# Fitting a minibinder to the surface of AlkB

This site poses a mixed chemical problem. Greasy side chains lie among charged ones, and backbone groups need hydrogen-bond partners, so a binder has to cover the nonpolar surface without stranding the polar groups beside it. The target is the bacterial alpha-ketoglutarate-dependent dioxygenase AlkB, and the binder is a 90-residue miniprotein.

Target sequence: MNPHPWTFTLLEIKQRVEQLAQVSFNSVLLNLYRNGSDGVSWHSDDELELAPGQTIASVSFGGTRRFMMKHKTKTEAAKFELKLTHGSVLLMRGETQQHWLHQVPKTKKKVDPRINLTFRVIR

Starting binder: MKRRERAEEAFEELKEKYEKRAGPNLRFVLIESSENRPYVLRIEISDGDSFYLSELVFNLFSEEEEERFLDRLFEEIRKRGREIEFREER

Predicted complex (target, then binder):
């Protein structure tokens, strides 16, 4: 999949998020979650092209979705859930991606479409 | 007010459900600026001596901005599909 040049709207969002996070990003991934049948299984944003320890920003628009985090190796560590609501920004900093998994679980409940923007730094 | 109430409800829910049960591994702090709009729910994640930080931020954008961004982002989705990557050229 070939990346695209930034649109004006994406640059506007990017600038606000960079000011909030106090870091610069050079890539954004957009995902549409159409309804409850769309989700993403447990994973970390730790691909080789991503610098370790970077801040990842997840920006949500539209429907609210559950977002869960669990520790990669300590099964007794607390698992917890966030609600990613319209207009919210989740910043995952430090060693979060090295030690924690996250997911957006599927649901049979009716949920409105959600667009997620994942801002990151590609090396 | 409704949006501020959301941040406060999220904070109280997480603190009630997880902080007491999770012991020292999870802490929740709601940060309000006295002069600006962002409300930050800071989630400190620890496995003992280690520290991992997540921040859930509310009210970064106005309601008008949120509505406009959603509309414009749907336009991009319609043109290009459900998963799109954008990159800076350098």
């Amino acid at each position: 999949m070939n990346p695209h040049p930034w649109t004006f709207t994406l640059l506007e969002i990017k600038q606000r998020v960079e000011q909030l996070a106090q870091v610069s990003f050079n890539s954004v991934l957009l995902n549409l979650y159409r309804n409850g049948s769309d989700g993403v299984s447990w994973h970390s944003d730790d691909e080789l092209e991503l610098a370790p320890g970077q801040t990842i920003a997840s920006v949500s628009f539209g429907g609210t979705r559950r977002f869960m985090m669990k520790h990669k190796t300590k099964t007794e560590a607390a698992k917890f859930e966030l609600k990613l609501t319209h207009g919210s920004v989740l910043l995952m900093r430090g060693e979060t991606q090295q030690h924690w998994l996250h997911q957006v679980p599927k649901t049979k409940k009716k949920v409105d479409p959600r667009i997620n923007l994942t801002f990151r730094v590609i090396r | 007010m409704k949006r501020r109430e959301r941040a406060e409800e999220a904070f109280e829910e997480l603190k009630e459900k997880y902080e007491k049960r999770a012991g020292p591994n999870l802490r929740f702090v709601l940060i309000e600026s006295s002069e600006n709009r962002p409300y930050v729910l800071r989630i400190e994640i620890s496995d003992g001596d280690s520290f991992y930080l997540s921040e859930l931020v509310f009210n970064l954008f106005s309601e008008e901005e949120e509505e406009r961004f959603l509309d414009r982002l749907f336009e991009e989705i319609r043109k290009r599909g459900r998963e799109i990557e954008f990159r800076e050229e350098r």

All structures and outcomes here are computed, not measured, and real binding may differ.

The binder touches the target with two helices, four strands and their connecting loops. Each variant is made from, and compared with, the best design so far, called the current lead. Mutations always refer to the binder.

## The helices and neighboring strands

What do E65R, R72Q and E76A do to helix 2? Predicted affinity falls sharply. Binder Glu65 pairs with target Arg16 while lying near target Glu12; arginine bridges to Glu12 instead, giving up Arg16. Binder Gln72 adds a hydrogen bond to target Thr9, and position 76 has little contact in either form. The charge reversal is a plausible cause, though it is not isolated.

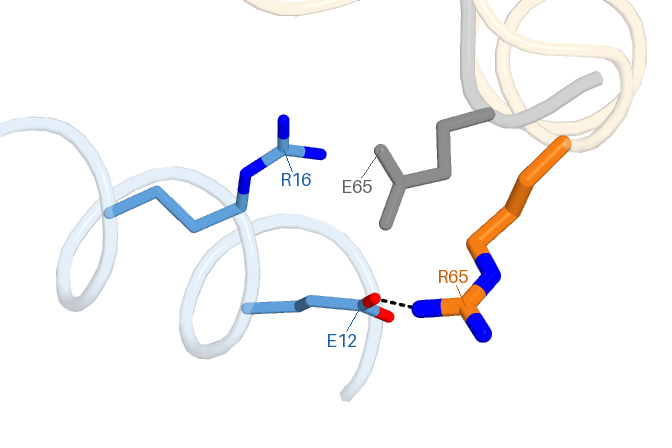
E65R beside target Glu12 and Arg16, with the old side chain gray, the new one orange and target residues blue. Each close-up shows one of several predicted models, with close polar atoms joined by dashes; a bond that most other predictions lack is treated as absent in the text.

How does the binder take L14F, L56M and R72N? It is predicted to bind more weakly. In helix 1, Phe14 reaches target Phe80 as well as Leu82, and in strand 3, Met56 extends from target Leu90 to Leu82 and Leu84. Binder Asn72 hydrogen-bonds to target Thr9. However, binder Leu26 leaves target Phe80 and binder Asp47 loses its backbone bond to target Lys74, so the longer side chains may displace their neighbors.

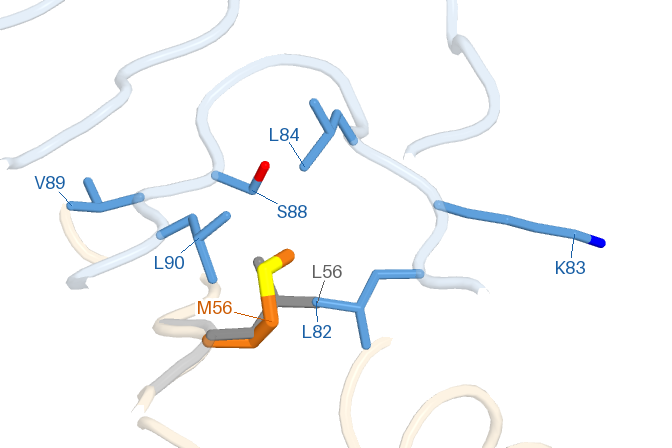
L56M among target Leu82, Leu84 and Leu90.

What follows from I45L, E67F, I84T and R87G? Predicted affinity rises, and all four mutations enter the current lead. Binder Leu45 still rests on target Phe80 and Trp100, while Phe67 only grazes target His86. In strand 4, Thr84 and Gly87 keep backbone bonds to target Leu30 and His4, but shed other contacts, including the arginine's salt bridge to target Glu49. Elsewhere, binder Asp47 gains a hydrogen bond to target His71, and binder Asp49 pairs with target Lys74. Better seating of that loop may explain the gain, but no single mutation can be credited.

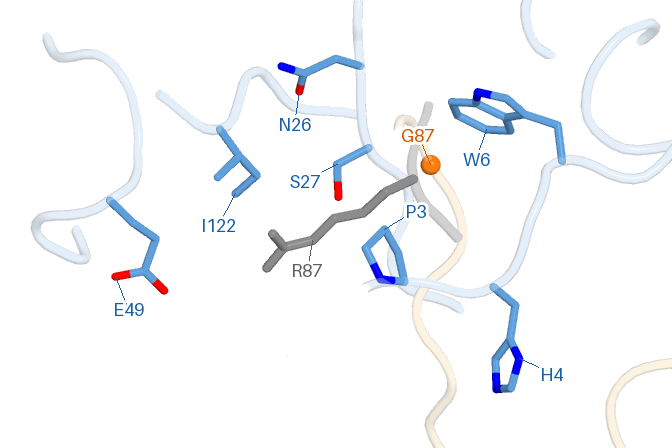
R87G near target Pro3, His4, Trp6 and Glu49.

What about Y18F, R68H and F69L? The predicted effect is negative. Without its hydroxyl, binder residue 18 cannot bond to the backbone of target Glu81. Binder His68 lacks the arginine's salt bridge to target Glu12. Binder Leu69 keeps target Ile13 and Phe61 but misses Thr9 and Glu12, which the broader ring covers. Any of these losses could contribute.

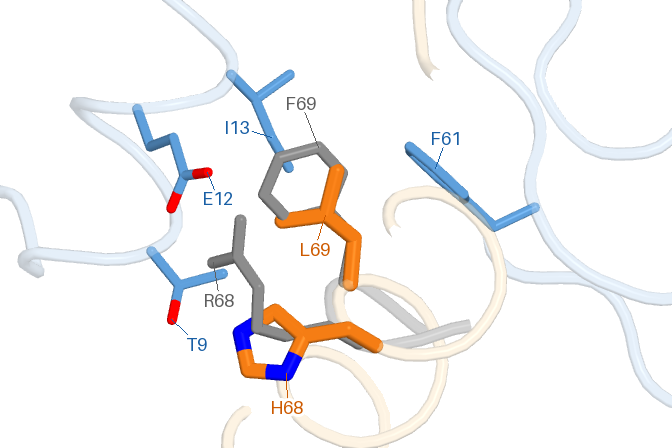
F69L and R68H opposite target Thr9, Glu12, Ile13 and Phe61.

How do S54P, E66I and F69N fare? This variant is predicted to bind far more weakly. Binder Asn69 puts a polar amide against target Ile13 and Phe61, again losing Thr9 and Glu12. Binder Pro54 moves from target Met92 to Met69 and Leu90, and proline may distort strand 3. Binder Ile66 keeps the glutamate's contacts with target His86 and Gly87, making it the less likely cause.

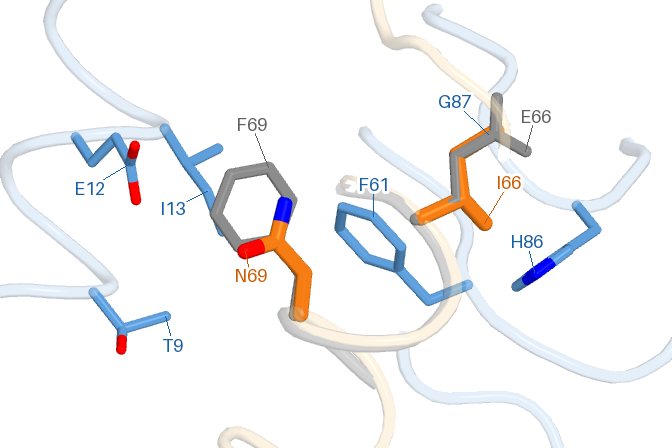
F69N and E66I with target Ile13, Phe61, His86 and Gly87.

What comes of E13D, I43L, L60Y and E88I? Together they are predicted to be very harmful. The shorter binder Asp13 loses the salt bridge to target Lys83, and Ile88 drops a hydrogen bond to target Trp6. Binder Leu43 stays on target Phe80 and Leu82. In the loop after strand 3, Tyr60 trades target Val17 for Val89 and adds a bond to the Arg16 backbone. Its ring may be too bulky here, but the contacts single out no cause.

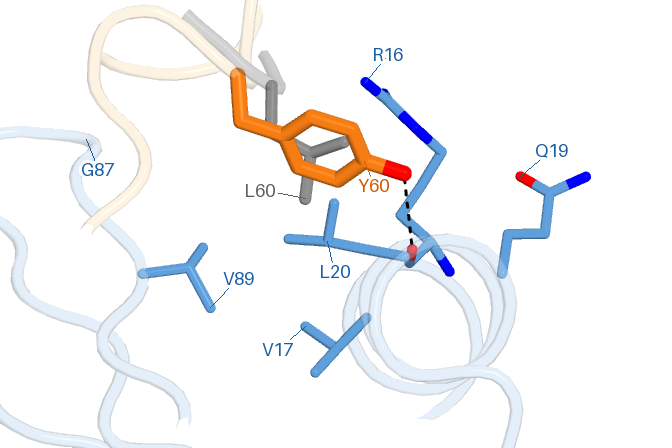
L60Y beside target Arg16, Val17, Leu20 and Val89.

## The loops and strand edges

Where do A22H, L26I and R82E take the design? The variant is predicted to bind more tightly and becomes the current lead. Binder His22 settles on target Ala78, which alanine scarcely reaches, while Ile26 retains target Ala78 and Phe80. Binder Arg82 pairs with target Asp38 but lies near Arg34; glutamate reverses this, pairing with Arg34 near Asp38. Either the added packing or the new pairing may help. The gain comes despite helix 1 losing salt bridges to target Glu81 and Lys83.

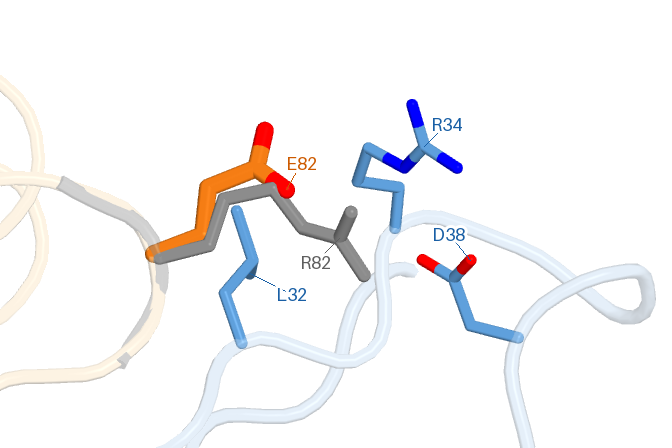
R82E with target Leu32, Arg34 and Asp38.

What happens with D47E, S50V and Y52E, around the turn into strand 3? Predicted affinity drops steeply, and the binder shifts on the target. Binder Tyr52 lies against target Glu95, His99 and Trp100; glutamate abandons them for Leu91 and Arg93. Binder Val50 takes over backbone pairing with target Arg93 from binder Leu53, suggesting that the strand has slipped. Binder Glu47 makes new polar contacts with target His99 and Lys74, apparently without compensating.

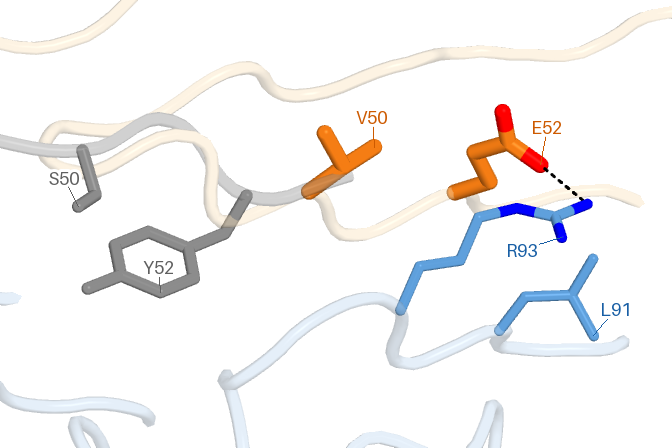
Y52E and S50V by target Leu91 and Arg93, with the old binder laid onto the new pose.

And if S50V and Y52E come with D49A instead? Again the predicted effect is strongly negative and the binder moves. Its residues 50 and 52 make much the same switch, while Ala49 exchanges a salt bridge to target Lys74 for contact with Thr96. Binder Ile26, Ile43 and Leu45 lose packing on target Phe80 or Leu82. The repeat implicates the shared mutations, most plausibly removal of the tyrosine ring.

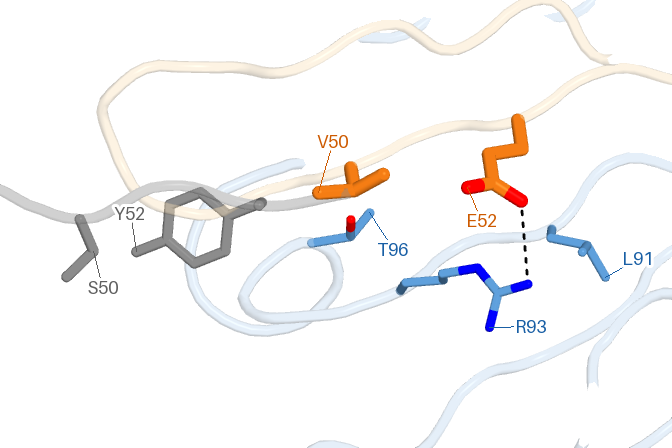
Y52E and S50V by target Leu91, Arg93 and Thr96, with the old binder laid onto the new pose.

What is the effect of L45K, F69K, R72H and G87Y? Much weaker binding is predicted. Binder Lys45 loses the leucine's hold on target Phe80 and Trp100. Binder Lys69 pairs with target Glu12 but brings a charge beside Ile13 and Phe61. Binder His72 adds target Thr7, and Tyr87 covers target Met1, Pro3 and Ile122 while losing the backbone bond to His4. Lysines on these nonpolar patches probably cost more than the additions return.

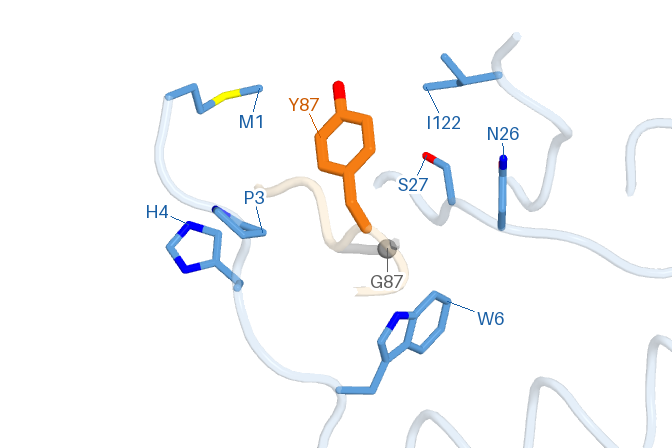
G87Y among target Met1, Pro3, His4 and Ile122.

How about L14I, L70Q, E85T and R90N? Predicted affinity falls. In strand 4, Thr85 keeps the backbone bond to target His4 but loses the glutamate's contacts with Pro3, Ser27 and Arg120. Binder Asn90 lets go of the target's N-terminus and Ile122. Binder Gln70 brings polarity to target Phe61 and leaves Gly62, while Ile14 stays on target Leu82. The shortened side chains at 85 and 90 are reasonable suspects.

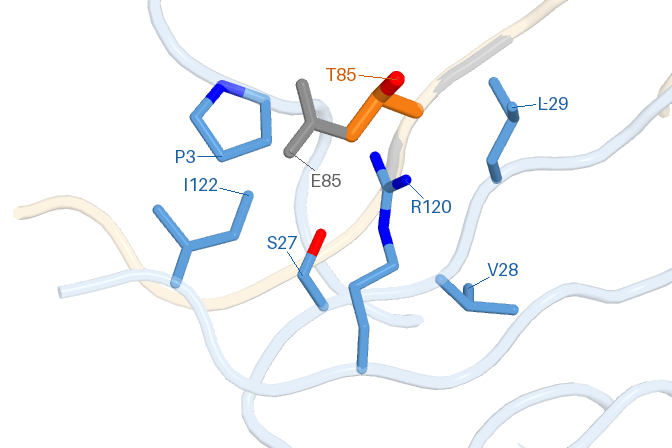
E85T with target Pro3, Ser27 and Arg120.

What do D47E, F51L and V57F bring? A large loss of affinity is predicted. Binder Phe57 keeps target Leu20 and the backbone bond to Val89, but its side chain turns from Val89 to Leu91, which binder Glu55 stops packing against. The ring may crowd the paired strands. Binder Glu47 also takes over the salt bridge to target Lys74 from binder Asp49. Position 51 has no lasting contact either way.

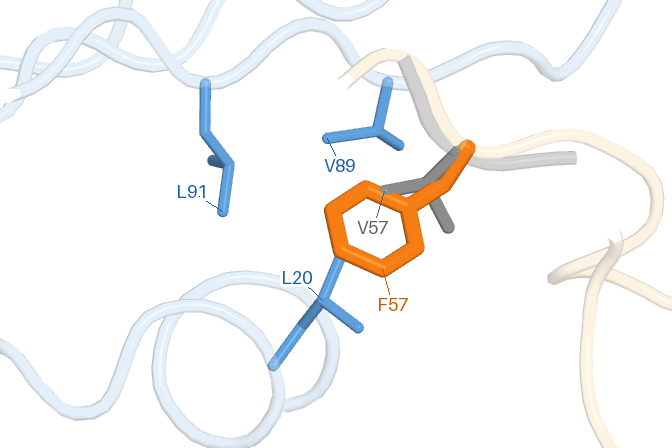
V57F among target Leu20, Val89 and Leu91.

How does strand 3 respond to F51L, S54A and E55P? The combination is predicted to be very harmful. Binder Leu51 again stays clear of the target, and Ala54 loses target Met92. Binder Pro55 retains a backbone bond to target Leu91 but forfeits the salt bridge to Arg93. Proline also has no amide hydrogen, which probably makes it a poor fit for a pairing strand.

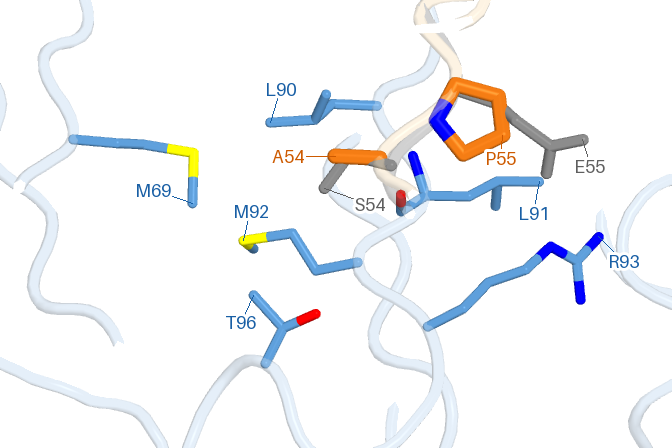
E55P and S54A alongside target Leu91, Met92 and Arg93.

## Helix 2 and its flanking contacts

What changes with E66N, F67L and R72V? They are predicted to be harmless, with no clear gain, so the current lead stays. Binder Asn66 keeps target His86 but leaves Gly87, Leu67 only brushes His86, and Val72 touches target Thr9 as arginine does. These positions appear tolerant, hinting that earlier variants altered at 66 or 72 suffer mainly from their other mutations.

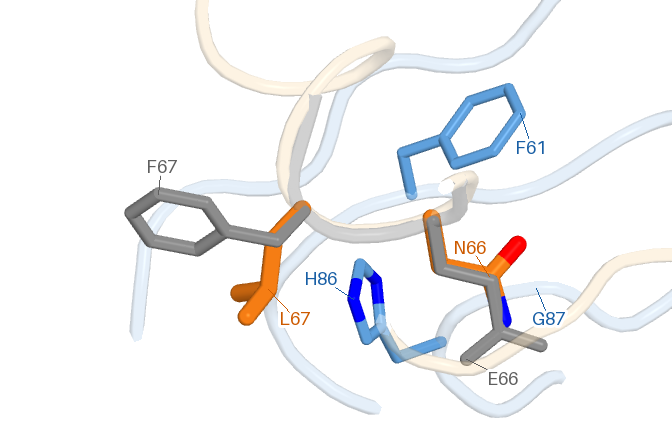
E66N and F67L near target Phe61, His86 and Gly87.

What results from F74Y, I77M and E85A? The binder is predicted to bind more weakly. Its Tyr74 keeps target Ile115 and swaps Pro113 for Leu32, while Met77 spreads from target Leu32 to Leu30, Asn31 and Ile115. Binder Ala85, like threonine before it, loses target Pro3, Ser27 and Arg120. Both variants fit a preference for glutamate at 85, although neither tests it alone.

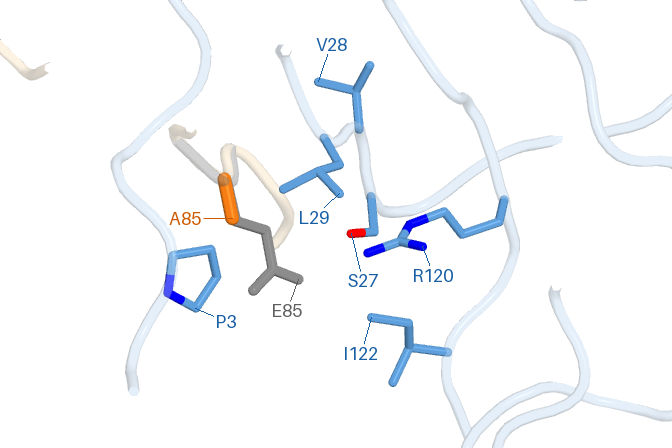
E85A with target Pro3, Ser27 and Arg120.

What do D49G, E55L and L60D produce? Predicted affinity falls steeply, with a shift in the binder's position. Binder Gly49 loses target Lys74, and Leu55 loses both the backbone pairing with target Leu91 and the salt bridge to Arg93. Binder Asp60 pairs with target Arg16 but leaves Val17 and Leu20. Removing several anchors together probably unseats the strand.

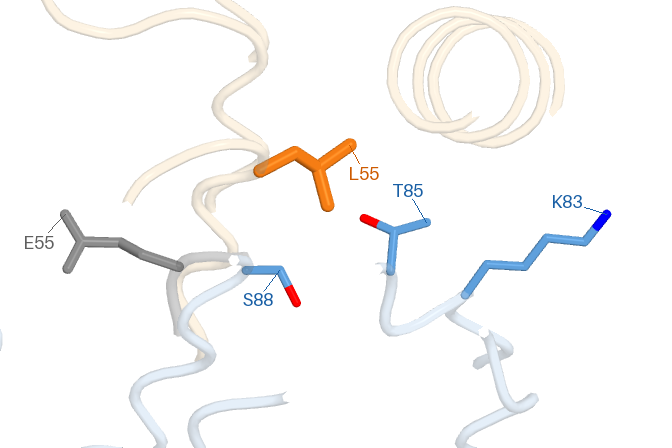
E55L near target Lys83, Thr85 and Ser88, with the old binder laid onto the new pose.

How does the interface take S54N, E82D and E83F? Predicted affinity is about unchanged, and the mutations are not kept. Binder Asn54 stays on target Met92. Binder Asp82 preserves the backbone bond to target Leu32 and the salt bridge to Arg34, so either acid seems to serve. Binder Phe83 remains on target Leu29 and replaces a hydrogen bond to Asn31 with packing.

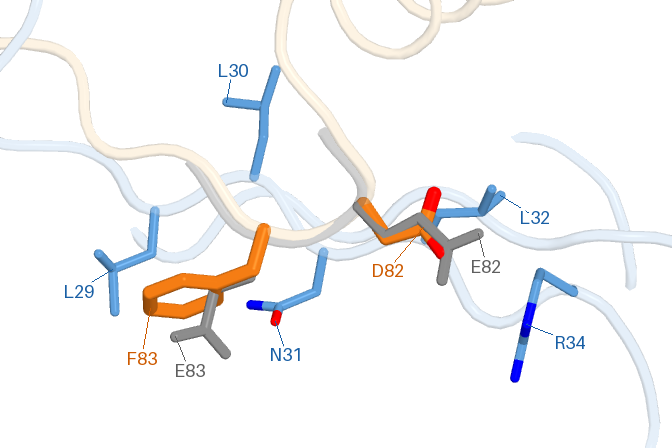
E82D and E83F with target Leu29, Asn31, Leu32 and Arg34.

What is the outcome of S46P, I77F and E82R? The predicted effect is strongly negative. Binder Arg82 regains target Asp38 but again faces the like charge of Arg34. Binder Phe77 spreads across target Leu30, Asn31, Leu32 and Ile115, much as methionine does. Binder Pro46 loses only faint contacts, yet neighboring Asp47 loses its hydrogen bonds to target His71 and Lys74, suggesting a disturbed loop. The charge reversal need not be the whole cause.

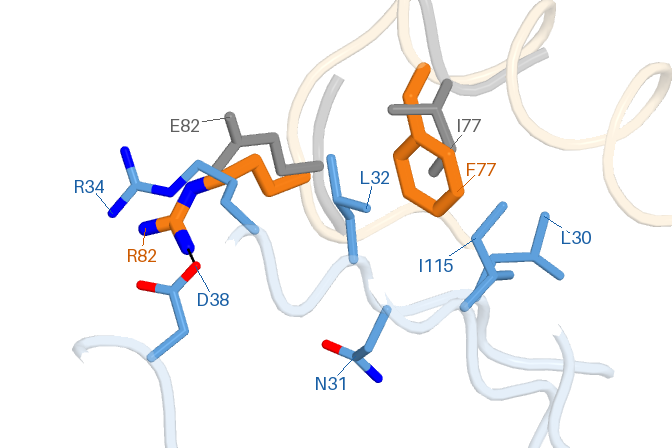
E82R and I77F with target Leu30, Leu32, Arg34, Asp38 and Ile115.

## The whole interface

The best design combines I45L, E67F, I84T and R87G with A22H, L26I and R82E. It is predicted to bind more tightly than the starting binder, and its modelled interface is confident.

Final binder: MKRRERAEEAFEELKEKYEKRHGPNIRFVLIESSENRPYVLRIELSDGDSFYLSELVFNLFSEEEEFRFLDRLFEEIRKRGEETEFGEER

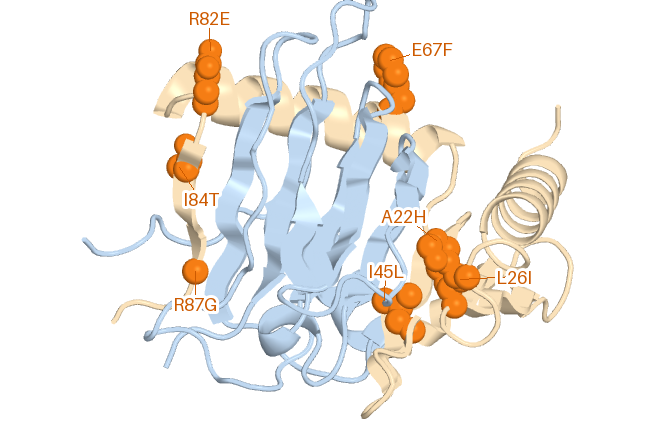
The final complex, with the target pale blue, the binder pale orange and side chains that differ from the start as orange spheres.

Because mutations come in groups, preferences at single positions are inferences. The predictions favor a binder that pairs backbones along two target strands: binder 53, 55 and 57 with target Arg93, Leu91 and Val89, and binder 82, 84 and 86 with target Leu32, Leu30 and Val28.

Around that frame, they favor aromatic rings at binder 52, against target His99 and Trp100, and at binder 69, against target Ile13 and Phe61. Aliphatic side chains suit binder 26, 43 and 45 on target Phe80, and binder 57 and 60 on target Leu20. Acids suit binder 47 and 49 by target His71 and Lys74, and binder 55, 65, 82 and 85 opposite target Arg93, Arg16, Arg34 and Arg120, respectively. Binder 66, 67, 72 and 83 appear more forgiving.

The predictions disfavor proline in strands 2 and 3, charged or polar replacements on the nonpolar patches, and extra bulk at binder 57, 60 or 77. Above all, they favor keeping the strand pairing and the loop by target Lys74 in place over simply touching more of the target.